The binder covers a patch of a bacterial cupin type-2 domain-containing protein where strands meet loops, exposing prolines, aromatic rings and polar groups.

Target sequence: MEKDTLSTAVSEPVILRNGSQPSIKGPDAWFTGTVRIDPLFPAHTPARASSAYVTFEPGSRTAWHTHPLGQALIITAGVGRVQVQGGPIQEVRPGDTVWFPPYVKHWHGAAPGVAMTHISVAEEEGGNNVEWLEKVTEEQYTGN

Starting binder, a 76-residue minibinder: QRRRKVSKEEQRELMRLYRELKEAHDNGDPALSEIAREFRKVMKGFISPDQERAAARLSDDDLARHADAFMAIFAI

Structure prediction before any mutation:
């Protein structure tokens, strides 16, 4: 029986079931406050995009950082803050999407009194999709 | 004392070890334990003591199986 033709059906979807991957606490090196990361999809070569849900407790945020191919955020819950270097802090809410262009220094996180959850999508370039920089100080976070 | 900044070189080293860890696990490479030991050592500079203790309880194979989850903070 020459029956490997069905085994060559390479178009079947990869389904990652909700709850099948562990949650990770955001490392203190690159987050202030309590941040939970829930992976979504990894890059599937030759595609380069990967994604996670990221949940920030009130007042928590990333460090300043860049992405060589940019970063998209989709806000799904709560109230968030985003800022590019040199620009104002901007509030974001569920249904909003945010695009950070390549190499633009930025940060994002929750509002002072309300948690925030977003999906993050970024692409890797040469095995690298982020450069983490310095922490966002309380003064920077508040905008004075 | 709190770590304030991780160098570009440290980030690259972690990414290199991540890729090696996954490859060793996927290929059944006997070097998995050595690669996992180095990955845990470098990862220590990026995580809290509580996170380090949690990671220490994983077998090397479990660490490799969940490597994408650990790297979601670097690769996503």
């Amino acid at each position: 029986m020459e029956k490997d033709t069905l085994s060559t059906a390479v178009s079947e979807p990869v389904i990652l079931r909700n709850g099948s991957q562990p949650s990770i606490k955001g490392p203190d090196a690159w987050f202030t406050g309590t941040v939970r990361i829930d992976p979504l999809f990894p890059a599937h070569t030759p595609a380069r995009a990967s994604s996670a849900y990221v949940t920030f407790e009130p007042g928590s945020r990333t460090a300043w950082h860049t992405h060589p191919l940019g970063q998209a955020l989709i806000i799904t819950a709560g109230v968030g803050r985003v800022q590019v270097q040199g620009g104002p802090i901007q509030e974001v809410r569920p249904g909003d999407t945010v695009w950070f262009p390549p190499y633009v220094k930025h940060w994002h996180g929750a509002a002072p009194g309300v948690a925030m959850t977003h999906i993050s999508v970024a692409e890797e370039e040469g095995g690298n999709n982020v450069e983490w920089l310095e922490k966002v100080t309380e003064e920077q976070y508040t905008g004075n | 004392q709190r770590r304030r900044k991780v160098s570009k070189e440290e980030q690259r080293e972690l990414m290199r070890l991540y890729r090696e860890l996954k490859e060793a696990h996927d290929n059944g490479d006997p070097a998995l334990s050595e690669i996992a030991r180095e990955f845990r050592k470098v990862m220590k500079g990026f995580i809290s003591p509580d996170q380090e203790r949690a990671a220490a309880r994983l077998s090397d194979d479990d660490l490799a199986r969940h490597a994408d989850a650990f790297m979601a903070i670097f690769a996503i």

All structures and binding effects here come from computation, not laboratory tests. Each candidate makes replacements in the binder and is compared with the parent, the best design so far.

## Candidate 1

What does R4M/F46W/F74Y do to the starting design?

Prediction: It is expected to diminish binding, and no reliable pose emerges. Binder R4 has no steady contact, but F46 and F74 both rest against target W30. Enlarging both rings may crowd that tryptophan, though neither is tested alone.

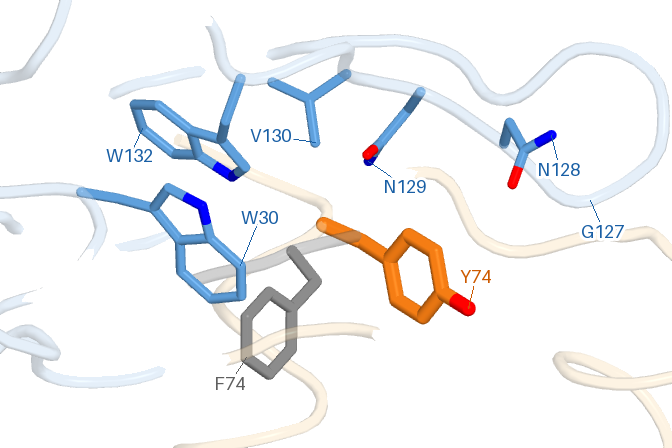
F74Y near target W30, V130 and W132, with the old side chain gray, the new one orange and target residues blue. Only one of the repeated predictions is pictured each time, with dashes for its possible hydrogen bonds; the text counts only contacts that most of the models share.

## Candidate 2

How does Q11E/M15Y/R19Y in the first helix fare?

Prediction: Modelled affinity rises, making this the parent. Binder Q11 lay against target W30 and W132; E11 instead hydrogen-bonds to N128 and the backbone of N129 and V130. Binder M15 only grazed target G127, whereas Y15 packs against E124, G127 and N129 and hydrogen-bonds to N129. Binder Y19 trades arginine's bond to the target G127 backbone for one to E124, plus packing on T45.

The binder shifts, losing some contact with target K25, P27 and F31. The carboxylate and tyrosine hydroxyls plausibly suit this polar loop, but the replacements share the credit.

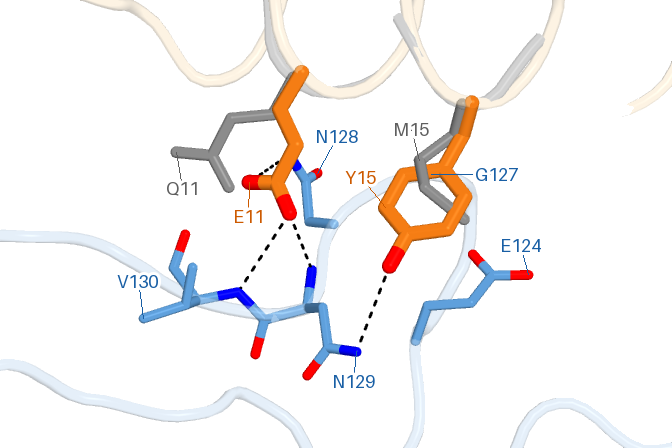
Q11E and M15Y beside target E124 and G127 to V130, with the old binder laid onto the new pose.

## Candidate 3

What follows from K8S/A69M/F70I?

Prediction: The binder is predicted to bind far more weakly, with no dependable placement. Binder K8 forms a salt bridge with target E131, which serine cannot. Binder A69 sits against target P22, I24 and P39, where methionine may be too long, and F70 gives up the ring that covers target I24.

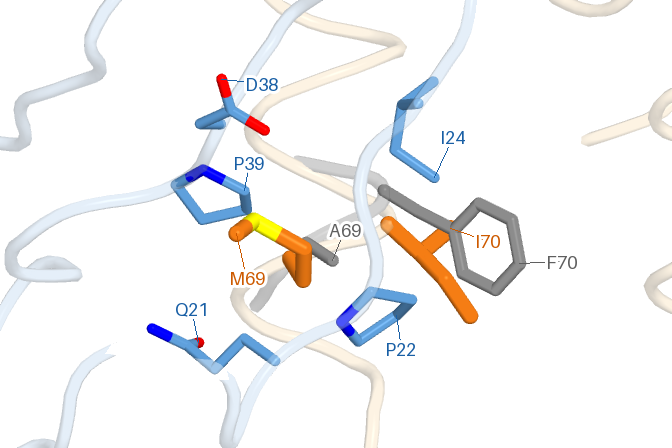
A69M and F70I laid onto the parent's pose, near target P22, I24 and P39.

## Candidate 4

How does R12T/Y15L/D68I compare with the parent?

Prediction: Computed affinity falls sharply, and the pose becomes uncertain. Binder R12 and Y15 hydrogen-bond to target N128 and N129, respectively, while D68 touches target P42. Threonine lacks arginine's reach and leucine has no hydroxyl, so the hold on the polar loop may loosen.

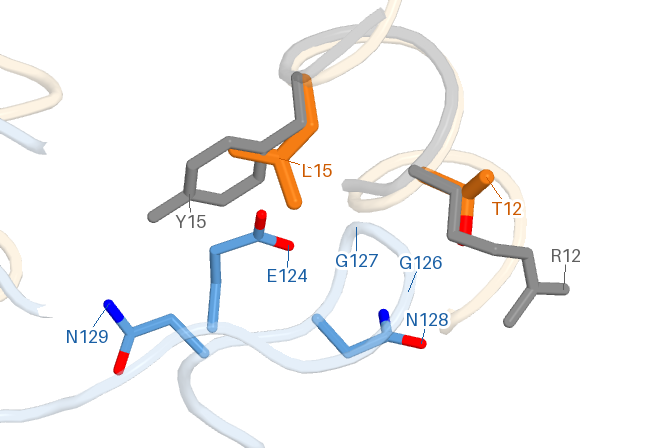
Y15L and R12T laid onto the parent's pose, beside target E124 and G126 to N129.

## Candidate 5

What is the effect of F74E/A75G?

Prediction: The pair is predicted to diminish binding greatly, leaving the complex ill-defined. Binder F74 packs against target N129 and V130, where a charge may be costly to bury. The backbone of binder A75 bonds to target S120, and flexible glycine could unsettle this helix end.

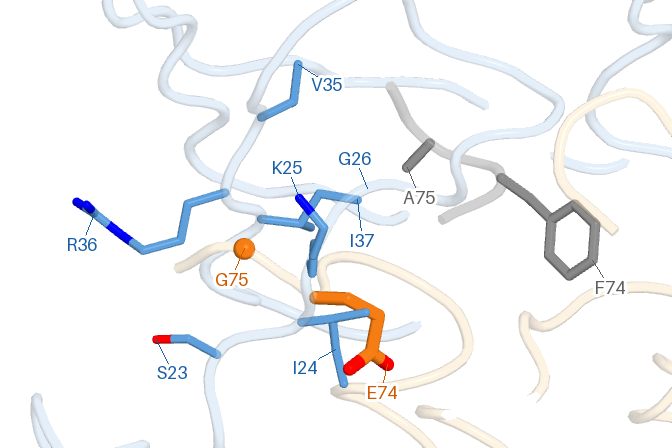
A75G and F74E laid onto the parent's pose, with target S23 to G26 and V35 to I37.

## Candidate 6

Where does E11I/Y15L/I76R lead?

Prediction: Much weaker binding is expected, without a trustworthy pose. The binder loses the side chains at 11 and 15 that hydrogen-bond to the target loop. Its terminal I76 nestles among target F31, I37, V54 and W132, a greasy pocket probably ill suited to arginine.

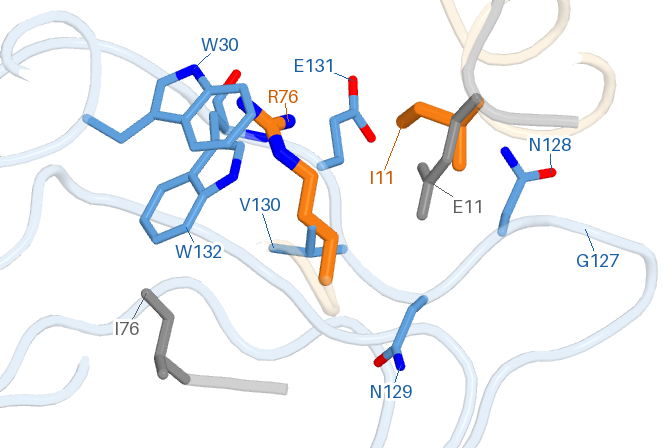
I76R and E11I laid onto the parent's pose, near target W30 and G127 to W132.

## Candidate 7

What does K8P do on its own?

Prediction: Modelled affinity drops steeply, and the binder has no convincing position. Binder K8 pairs with target E131 and meets N128 through packing and a backbone hydrogen bond. Proline removes both the charge and the backbone NH, and may distort the helix.

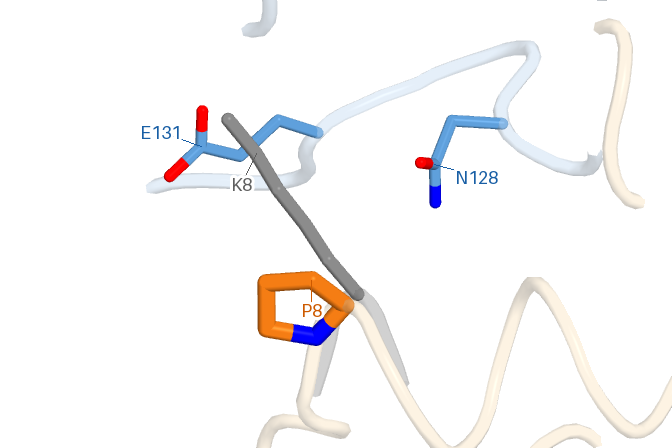
K8P laid onto the parent's pose, beside target N128 and E131.

## Candidate 8

How does the binder respond to Y19T/I73W/F74Y?

Prediction: It is predicted to bind far more weakly, in no clear orientation. Threonine probably cannot reach target E124 as binder Y19 does. Tryptophan may overfill the space binder I73 occupies against target W30 and I37, while Y74 adds a hydroxyl where phenylalanine meets target N129 and V130.

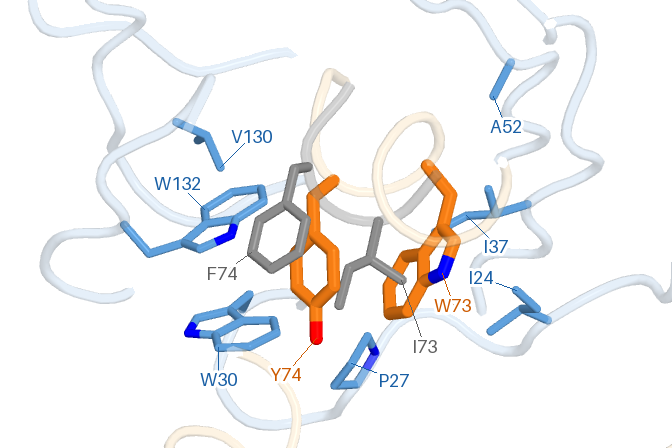
I73W and F74Y among target I24, P27, W30, I37 and V130.

## Candidate 9

What comes of F74M/I76V?

Prediction: The pair is predicted to boost binding and is carried forward. Binder M74 keeps the packing on target N129 and V130. Binder V76 loses target W132 but retains F31, I37 and V54, and its backbone now bonds to H108 as well as Q71. Slimmer nonpolar side chains may seat this end better.

Binder V6 also gains target W30, and binder I73 gains target I24. The salt bridge from binder K8 to target E131 disappears, so it seems dispensable.

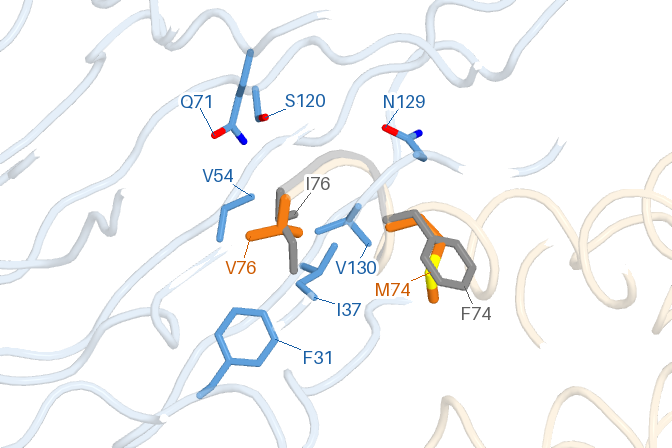
I76V and F74M with target F31, I37, V54, Q71, N129 and V130.

## Candidate 10

What happens with K8N/R12N/A72I?

Prediction: A large fall in affinity is computed, and no credible pose remains. Binder K8 and R12 both contact target N128, and R12 also lies along G127; asparagines may be too short to substitute. Binder A72 faces target P39, where branched isoleucine could clash.

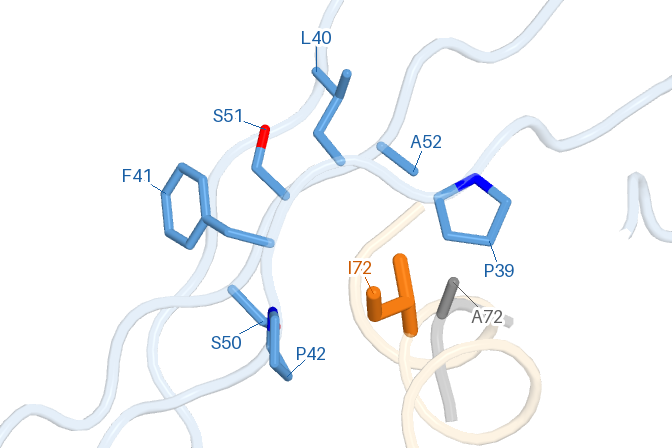
A72I near target P39 to P42 and S50 to A52.

## Candidate 11

Does K5V alter binding?

Prediction: Modelled affinity is essentially unchanged, so the parent stays. Binder K5, in a loop, only brushes target W132 and L133, and valine makes no lasting contact. There seems little to lose here.

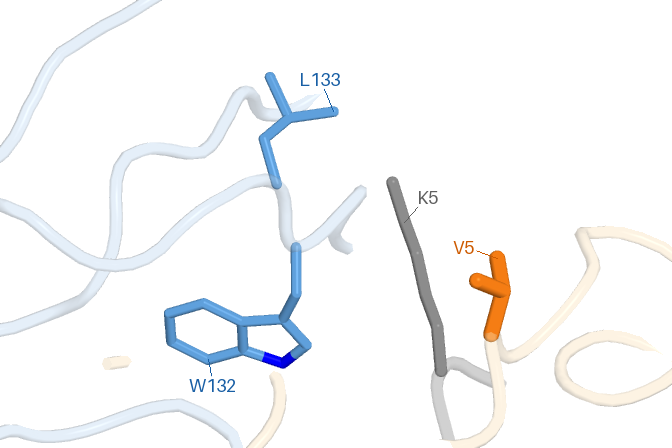
K5V beside target W132 and L133.

## Candidate 12

How does V6P/M74E/V76I turn out?

Prediction: It is expected to diminish binding severely, with the docking unresolved. Isoleucine has already fitted at binder position 76, so suspicion falls on the others. Proline may disturb binder V6's contact with target W30, and glutamate again puts a charge where a nonpolar side chain meets target N129 and V130.

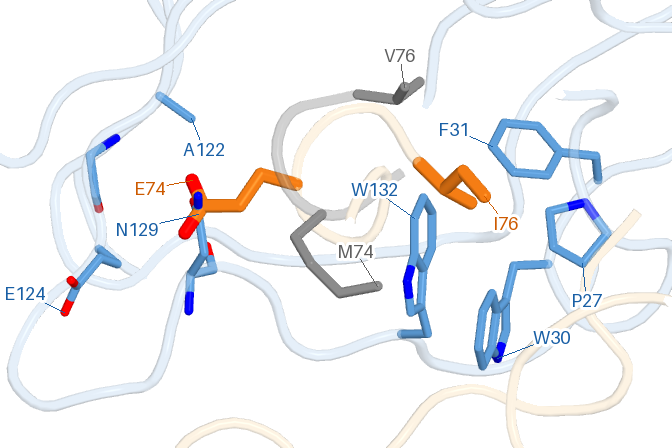
V76I and M74E laid onto the parent's pose, near target W30, F31, N129 and W132.

## Candidate 13

What does R3F/I73W bring?

Prediction: Computed affinity falls a long way, and the binder's placement is doubtful. Binder R3 touches target A29, while I73 is enclosed by target I24, P27, W30 and I37. This second setback involving I73W suggests too little room for tryptophan, although it is never tested alone.

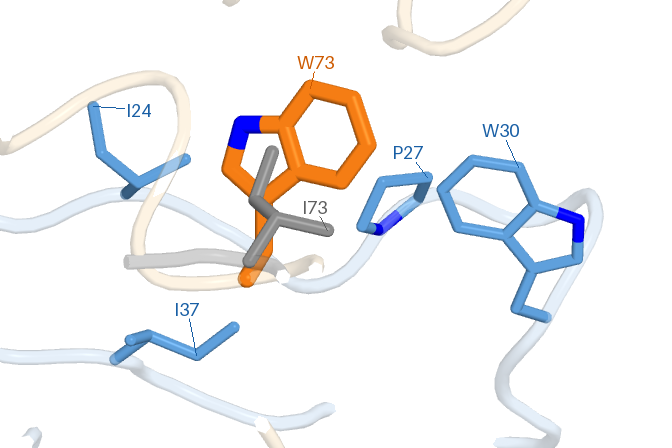
I73W among target I24, P27, W30 and I37.

## Candidate 14

What is the result of Q51D in the third helix?

Prediction: The candidate is predicted to bind more tightly and becomes the parent. Binder D51 keeps glutamine's hydrogen bond to the target K25 backbone and adds packing on I24. Binder D50 gains a salt bridge to target K25, binder S48 meets target P27, and the binder R65 backbone bonds to target Q21.

The shorter, acidic side chain may draw this helix toward the lysine, outweighing the contacts binder R3 and A69 lose with target A29 and I24.

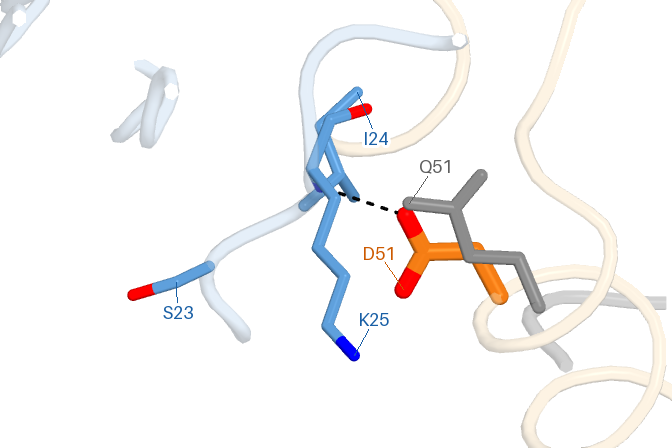
Q51D beside target S23, I24 and K25.

## Candidate 15

How does A69Y affect the complex?

Prediction: Modelled affinity falls sharply. Binder Y69 keeps alanine's contacts with target P22 and P39 and adds I24, but binder S48, R65 and F70 lose their contacts with target P27, Q21 and I24, respectively. The ring may act as a wedge, gaining one contact at the expense of the wider fit.

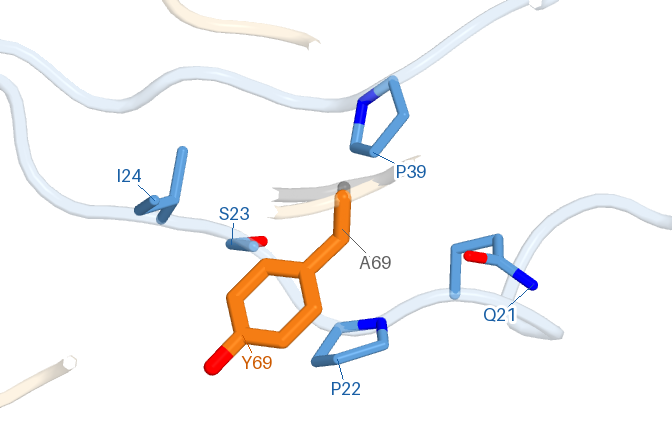
A69Y near target P22, I24 and P39.

## Candidate 16

What should be expected of K5V/V42L/H66L?

Prediction: Far weaker binding is computed, with no settled pose. Binder K5 and V42 have no steady target contact, and K5V alone was neutral. Leucine may stack less well on target P22 than binder H66 does, or V42L may disturb the binder's own packing.

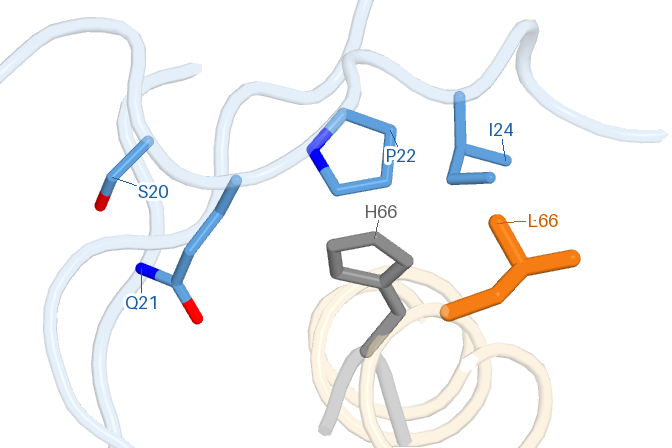
H66L near target S20, Q21, P22 and I24.

## Candidate 17

What does K5V/I73L change?

Prediction: Expected binding holds about level, and the parent is retained. Binder V5 merely skims target W30. Binder L73 keeps target P27, W30 and F31 but loses I37, and binder A75 loses target S51. A nonpolar side chain of isoleucine's size appears to be tolerated.

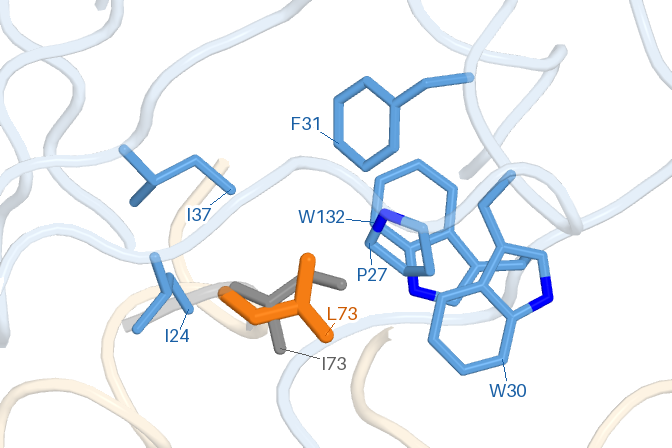
I73L among target P27, W30, F31 and I37.

## What the target wants

The best design is candidate 14, carrying Q11E/M15Y/R19Y/Q51D/F74M/I76V. It has a confidently modelled interface and is predicted to bind far more tightly than the start.

Final sequence: QRRRKVSKEEERELYRLYYELKEAHDNGDPALSEIAREFRKVMKGFISPDDERAAARLSDDDLARHADAFMAIMAV

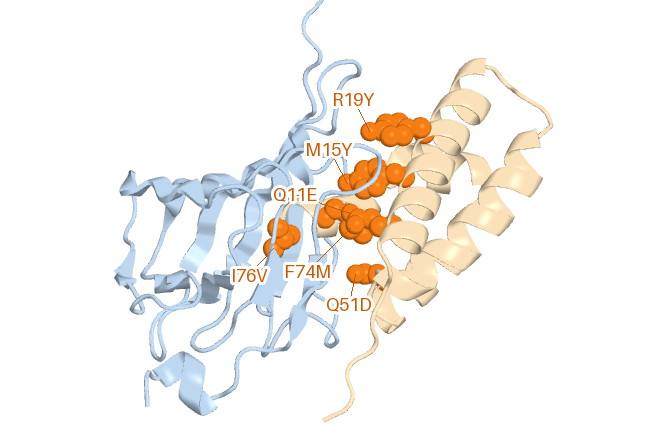
The final complex, with the target pale blue, the binder pale orange and side chains that differ from the start as orange spheres.

Along the target loop from E124 to V130, the predictions favor hydrogen-bonding partners on the binder's first helix: glutamate at 11 and tyrosines at 15 and 19, supported by K8 and R12. At target K25, they favor the binder's acidic D50 and D51.

The binder's other end is best kept nonpolar and moderate in size: isoleucine or leucine at 73 against target P27, W30 and F31, methionine at 74 against N129 and V130, and valine at 76 against F31, I37 and V54. Binder A69 and A72 appear best left small beside target P39.

The clearest things to avoid are proline at binder position 8 and tyrosine at 69, each predicted to be very costly alone. Tested only in combinations, tryptophan at 73, charges at 74 or 76, and leucine at 15 also look unfavorable.